# Side-chain changes in a minibinder against a bacterial prolyl isomerase

A strand tyrosine, flanked by leucine, valine and phenylalanine side chains, marks the site studied here on a bacterial peptidyl-prolyl cis-trans isomerase. The binder is a helical protein of 94 residues. All structures and outcomes are computed, with the effect of each change inferred from a predicted complex rather than measured.

Target: MKTVKQGDTIRVHYTGRLEDGTVFDSSENRPPLEFTVGEGEVISGLERGVVGMNIGETKIITIPPELGYGHYMKERIFEMDRKKMPGNFNIDVGLRLQMYRADGMPVMVTVIGISENTLTMDANHPLAGKTLIFETKLVEIV

Starting binder: MPKITVEEFLEKLRERGIDLEEAVKTGDKEKIADAMYKIVANNELLDQYARLFRETKDPLLIKAMLEWYKYVLEKNKGYPPVYAVKLIRKIEEQ

That tyrosine is target Y14, which meets binder V82 and Y83 at the start of helix 6. Binder helices 3 and 4 lie along the target from R30 to T36, while helix 5 faces the stretch from Q98 to M108. Each step alters the working design, meaning the best one found so far.

## 1. Y69V

The prediction for Y69V is a neutral change. Binder Y69, in helix 5, lies against target Q98, whereas the smaller valine touches target P106. One packing contact seems to substitute for the other, and the working design keeps its tyrosine.

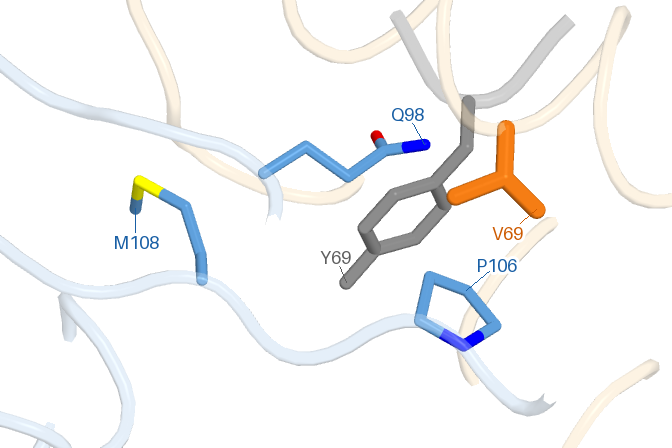
Binder Y69V near target Q98, P106 and M108, with the old side chain gray, the new one orange and target residues blue. Each close-up shows one of several predicted models, with close polar atoms joined by dashes; the text follows the consensus of the predictions, so the two can differ.

## 2. L73V

Checked in silico, L73V looks like an upgrade. Both side chains rest on target M108 from helix 5, so the shorter valine preserves the hydrophobic contact. Binder M65 gains contact with target M105, while binder E92 loses it and comes near the like-charged target D103. The helix may settle better with less bulk here. L73V is carried forward.

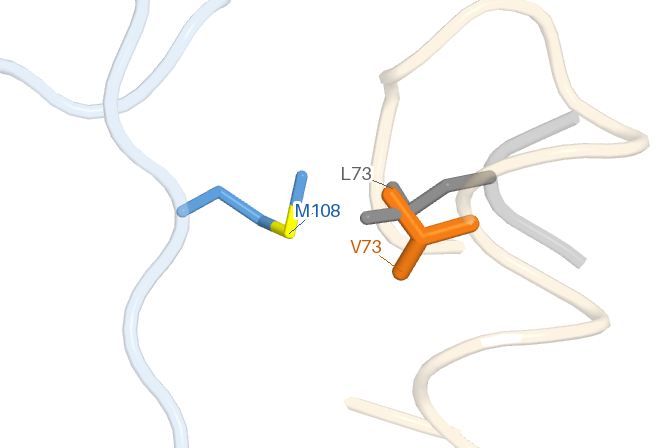
Binder L73V beside target M108.

## 3. A41S

In the modelled complex, the A41S variant binds far less favorably than the working design. Binder A41, in helix 3, sits against target P31, but serine only grazes target P32 and E34. Binder V82 also loses target L33 and V42, although binder Y37 picks up P31. A hydroxyl probably suits this close, nonpolar contact poorly. Alanine stays.

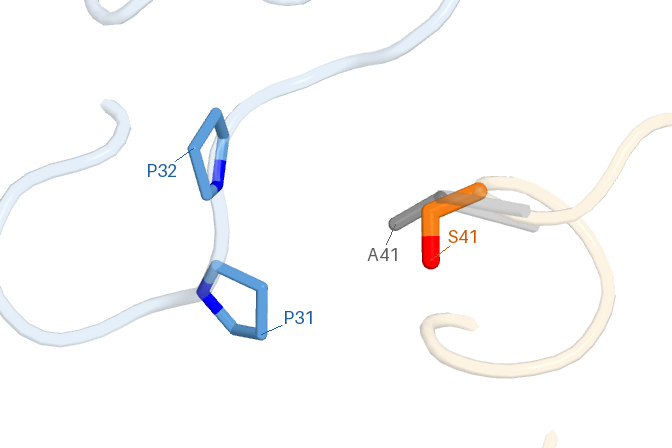
Binder A41S near target P31 and P32.

## 4. R89H

With R89H, the binder is predicted to bind much less tightly. Binder R89 extends from helix 6 to hydrogen-bond with the backbone of target G40 and V42. The histidine variant has no reliable placement, so its contacts cannot be read. Histidine plausibly lacks the reach and the multiple donors needed to engage this loop, and the change is dropped.

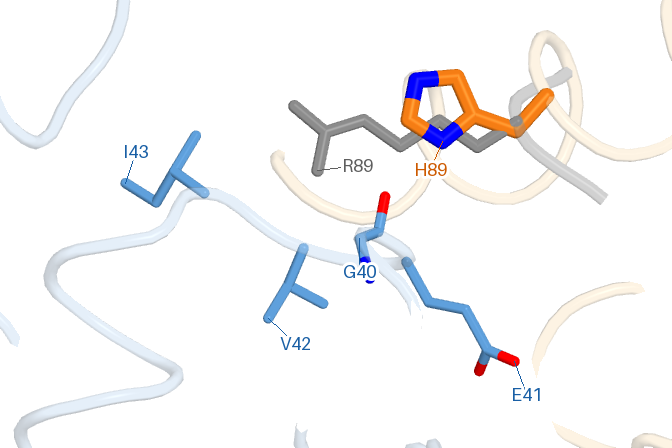
Binder R89H by the target loop of G40, E41, V42 and I43.

## 5. E92D

When E92D is introduced, predicted binding is greatly weakened. Near the end of helix 6, either acid forms a salt bridge with target R101 and lies close to target D103. The only contact lost is between binder I88 and target P106. The shorter side chain may constrain the helix, but the contacts do not explain so large a drop. Glutamate is retained.

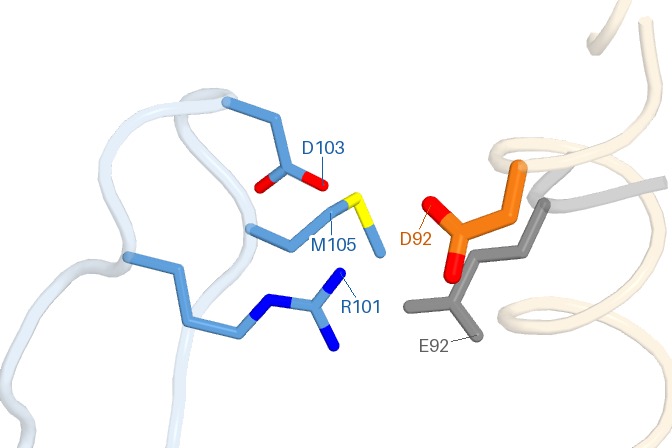
Binder E92D with target R101, D103 and M105.

## 6. R89Y

R89Y amounts to a large predicted setback. It removes the arginine that bonds to the backbone of target G40 and V42, and the variant cannot be docked with confidence. Like histidine, tyrosine is a rigid ring that can donate a hydrogen bond, which suggests that this loop needs arginine's flexible reach or its charge. R89 stays.

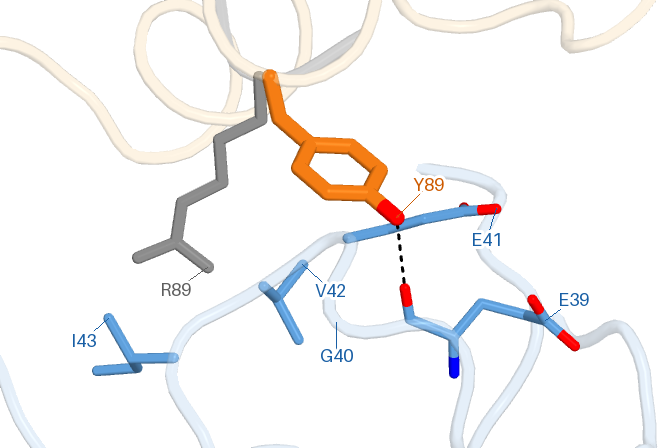
Binder R89Y beside target residues E39 to I43.

## 7. G78V

On computation, G78V looks like a severe downgrade. Binder G78, in the loop before helix 6, makes a backbone hydrogen bond to target R96. Valine instead contacts target L127, and the whole binder shifts. Binder D34 gains a salt bridge to target R30, but binder M65 leaves target M105 and P106. The turn probably depends on glycine's small size or backbone freedom, and glycine is kept.

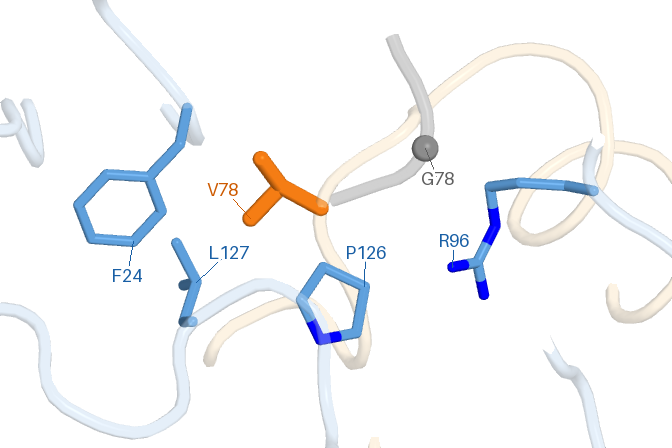
Binder G78V among target F24, R96, P126 and L127.

## 8. N76F+Y83K

The N76F+Y83K variant is modelled to bind far less favorably than the working design. Binder N76, in helix 5, hydrogen-bonds to the backbone of target F24. Binder Y83 lies against target Y14, S27 and L33 and bonds to the backbone of P31 and L33. Phenylalanine cannot replace the amide's bond, and lysine lacks the ring. No dependable pose emerges, and either change could be responsible. Neither is kept.

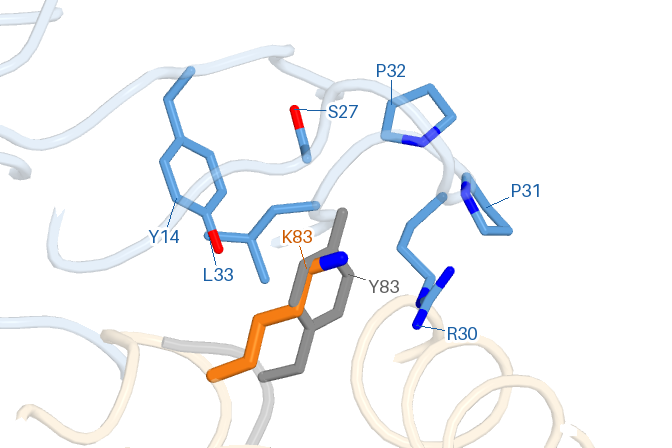
Binder Y83K near target Y14, S27 and R30 to L33.

## 9. N43Y+V82L

With N43Y+V82L, the binder appears in the model to bind less tightly. Binder N43, in helix 4, hydrogen-bonds to target E34 and T36, whereas tyrosine only brushes them. Leucine at binder position 82 keeps target Y14, L33, F134 and the backbone bond to D25, but loses V42. The salt bridge from binder K86 to target E41 also goes. More contacts are lost at position 43, though the changes are not separated. Both are discarded.

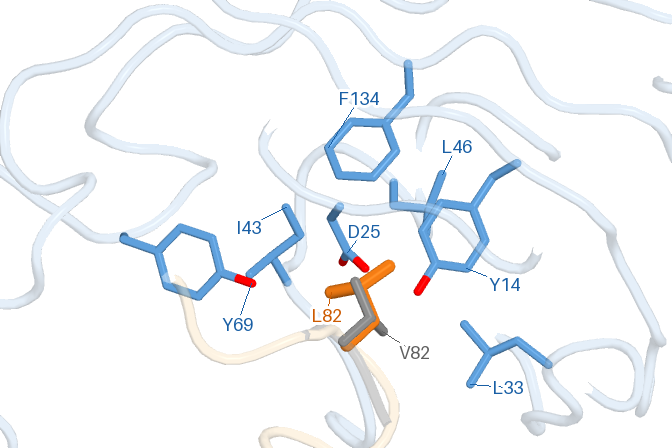
Binder V82L among target Y14, D25, L33, I43, L46, Y69 and F134.

## 10. P81Y

Introducing P81Y sharply weakens predicted binding. Binder P81 makes only glancing contact with target D25, yet the tyrosine variant has no trustworthy pose. Proline's role may be to shape the loop that delivers binder Y79, P80 and V82 to the target. It remains in place.

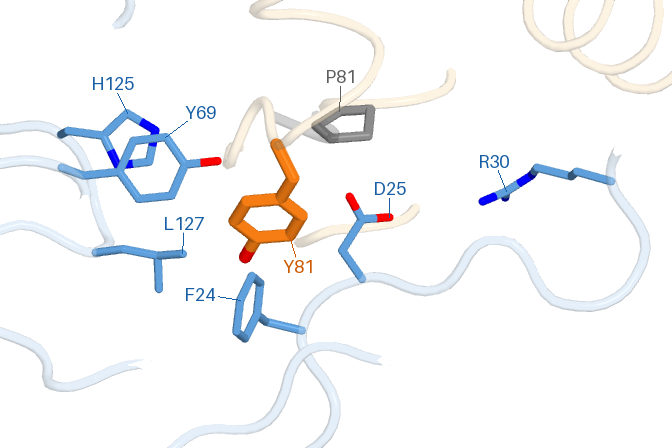
Binder P81Y near target F24, D25, R30, Y69, H125 and L127.

## 11. V40A+Q48F

The computed result for V40A+Q48F is an improvement. Neither position, in binder helices 3 and 4 respectively, touches the target consistently before or after. Nevertheless, binder A41 gains a backbone-to-backbone hydrogen bond with target E34, and binder K90 gains a salt bridge with target E41. Binder N43 gives up its side-chain bond to E34, and binder I88 leaves target P106. Repacking within the binder may present these helices better, though neither change can be credited alone. Both are carried forward.

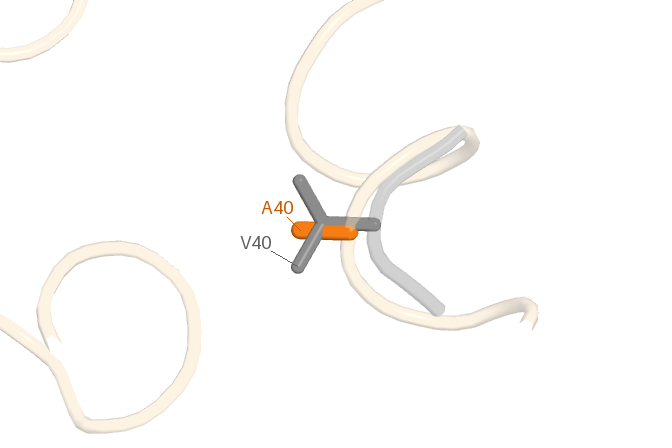
Binder V40A, with no target residue close enough to be drawn.

## 12. Y37E

Assessed in silico, Y37E looks like a major downgrade. Binder Y37, in helix 3, lies against target R30, and glutamate keeps that contact while adding a salt bridge. However, binder A41 and N43 lose their backbone bonds to target E34, and binder Y83 leaves target S27. The ring may hold this edge of the interface in register in a way that an exposed ion pair cannot. Tyrosine stays.

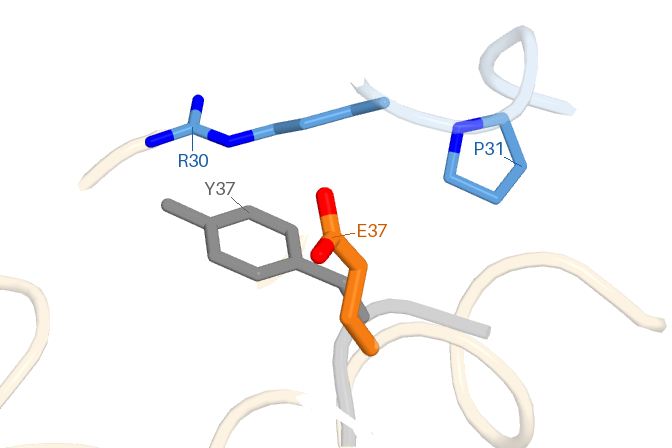
Binder Y37E beside target R30 and P31.

## 13. A41G+L66D

In the predicted complex, A41G+L66D binds much less favorably than the working design. Glycine at binder position 41 loses both target P31 and the backbone bond to E34. Binder L66, in helix 5, covers target Y100 and P106, while aspartate hydrogen-bonds to target Q98 and Y100 instead. Both changes remove nonpolar packing, and glycine can also loosen a helix, so either may account for the loss. The pair is dropped.

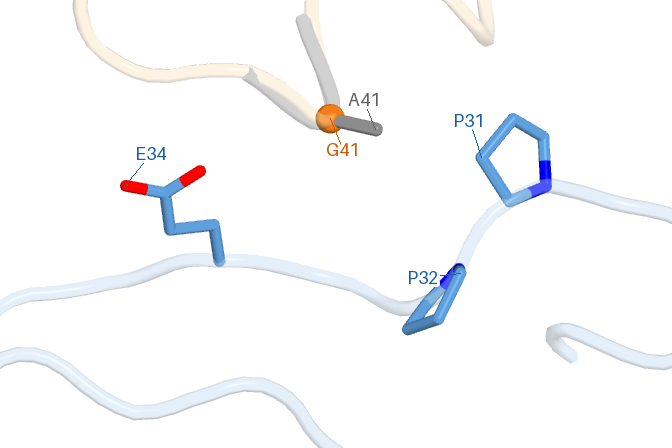
Binder A41G near target P31, P32 and E34.

## 14. V85E

With V85E, the binder is expected to bind more tightly. Binder V85, in helix 6, touches target Y69. Glutamate preserves that contact and adds a hydrogen bond to target H125, while binder R89 gains packing against target V42. The likely advantage is that glutamate's methylenes still meet the ring while its carboxylate reaches a polar partner. V85E joins the working design.

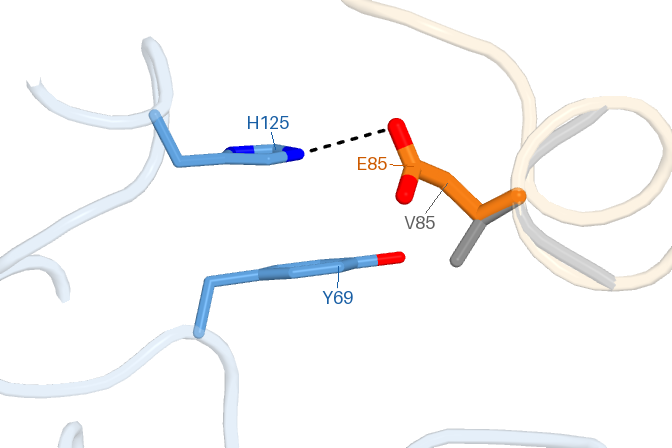
Binder V85E with target Y69 and H125.

## 15. N43P

When N43P is introduced, modelled binding falls steeply. Binder N43 bonds to target E34 through its backbone and to target T36 through its side chain. Proline, lacking both the backbone NH and the side-chain amide, scarcely reaches E34. Neighboring binder A41 loses target P31 and E34, and binder Y83 loses target Y14. New contacts elsewhere apparently do not compensate, and asparagine is kept.

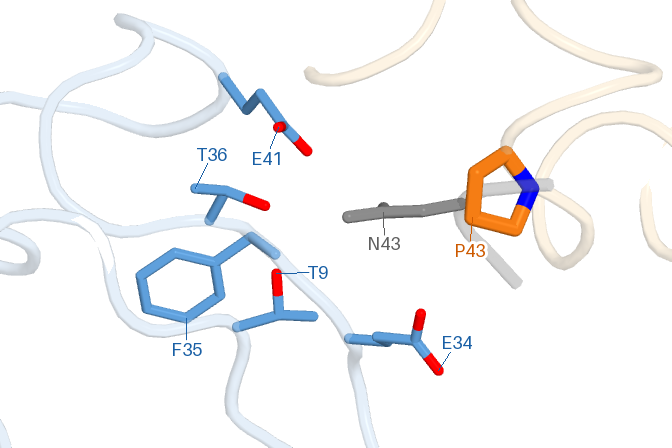
Binder N43P near target T9, E34, F35, T36 and E41.

## 16. P81K

P81K is predicted to be a large setback. As with tyrosine, replacing the loop proline that skims target D25 leaves the binder's position uncertain. An aromatic and a flexible, charged residue fare alike, which supports a need for proline's backbone constraint or compactness. P81 stays.

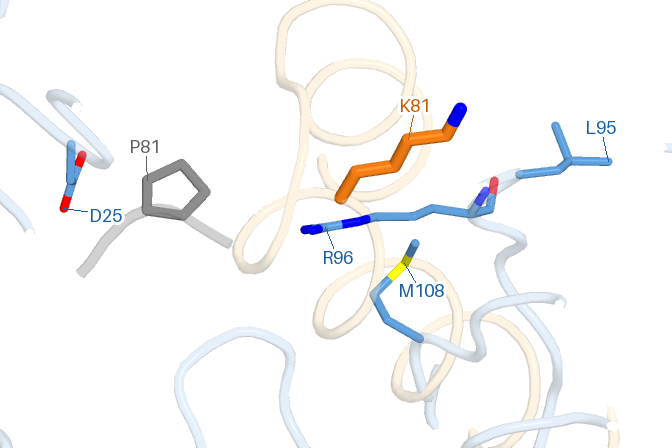
Binder P81K, laid onto the earlier design's pose, near target D25, L95, R96 and M108.

## 17. K86D

Computationally, K86D looks like a steep downgrade. Binder K86, in helix 6, lies along target F35 and E41, bonds to the backbone of E34 and forms a salt bridge with E41. The aspartate variant yields no convincing complex. Its short, negative side chain would be expected to lose these bonds and repel E41. Lysine is retained.

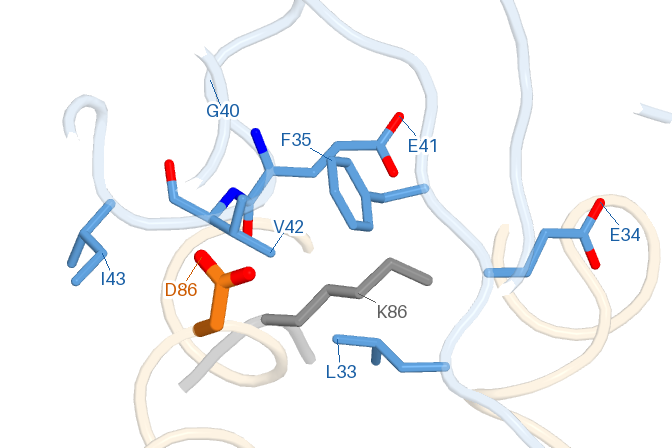
Binder K86D, laid onto the earlier design's pose, near target L33 to F35 and G40 to I43.

## 18. A41E+N43Q

The A41E+N43Q variant is computed to bind less favorably than the working design. Glutamate at binder position 41 hardly meets target P31, and glutamine at 43 only skims target E41. The hydrogen bonds to target E34 and T36 disappear, and binder Y83 loses target Y14 and S27. Longer side chains may prevent close approach to this strand, although their separate effects are unknown. Neither is kept.

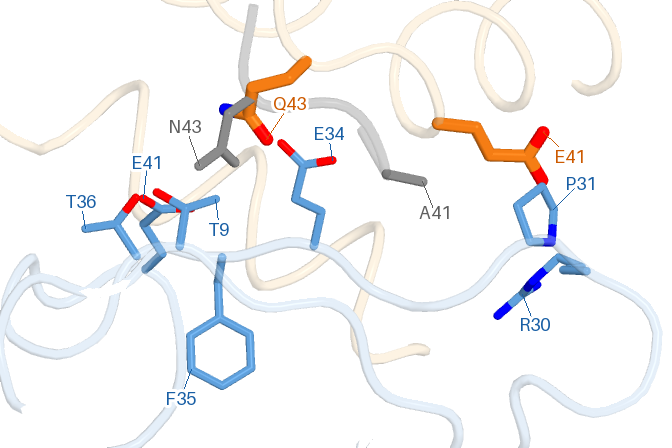
Binder A41E+N43Q near target T9, R30, P31, E34 to T36 and E41.

## The final design

The best design carries V40A+Q48F+L73V+V85E. It is predicted to bind far better than the starting binder, with a confidently modelled interface.

Final binder: MPKITVEEFLEKLRERGIDLEEAVKTGDKEKIADAMYKIAANNELLDFYARLFRETKDPLLIKAMLEWYKYVVEKNKGYPPVYAEKLIRKIEEQ

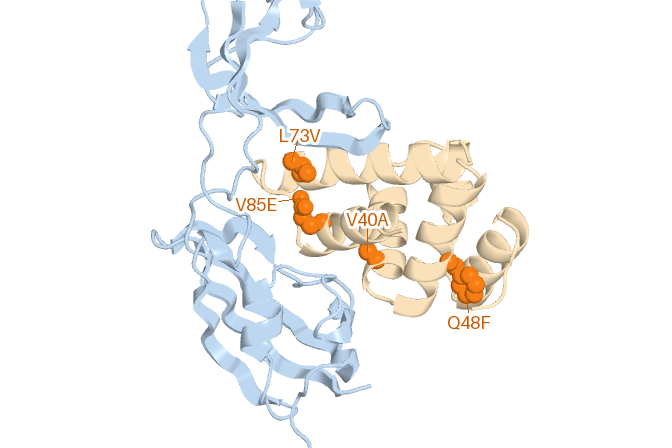
The final complex, with the target pale blue, the binder pale orange and side chains that differ from the start as orange spheres.

## What the target wants

The predictions favor an interface centered on binder helix 6 and the loop before it. Binder V82 and Y83 supply nonpolar and aromatic packing around target Y14 and L33, although neither was changed alone. The loop does best with G78 and P81. Long, charged side chains complete this face: K86 for target E41 and the E34 backbone, R89 for the V42 backbone, E85 for target Y69 and H125, and E92 for target R101.

Along target R30 to T36, the models prefer the ring of binder Y37, a small alanine at 41 and asparagine at 43. Helix 5 offers largely hydrophobic contacts to target Y100, M105, P106 and M108, with valine preferred to leucine at binder position 73 and tolerated at 69. Binder A40 and F48 appear to help indirectly, as a pair.

The predictions argue against rings at binder position 89, aspartate at 86 or 92, the replacements tried at 78 and 81, and changes that pull positions 41 and 43 away from target E34. An added polar contact is favored where existing packing and backbone bonds survive, as with V85E, and disfavored where those bonds are lost, as with Y37E.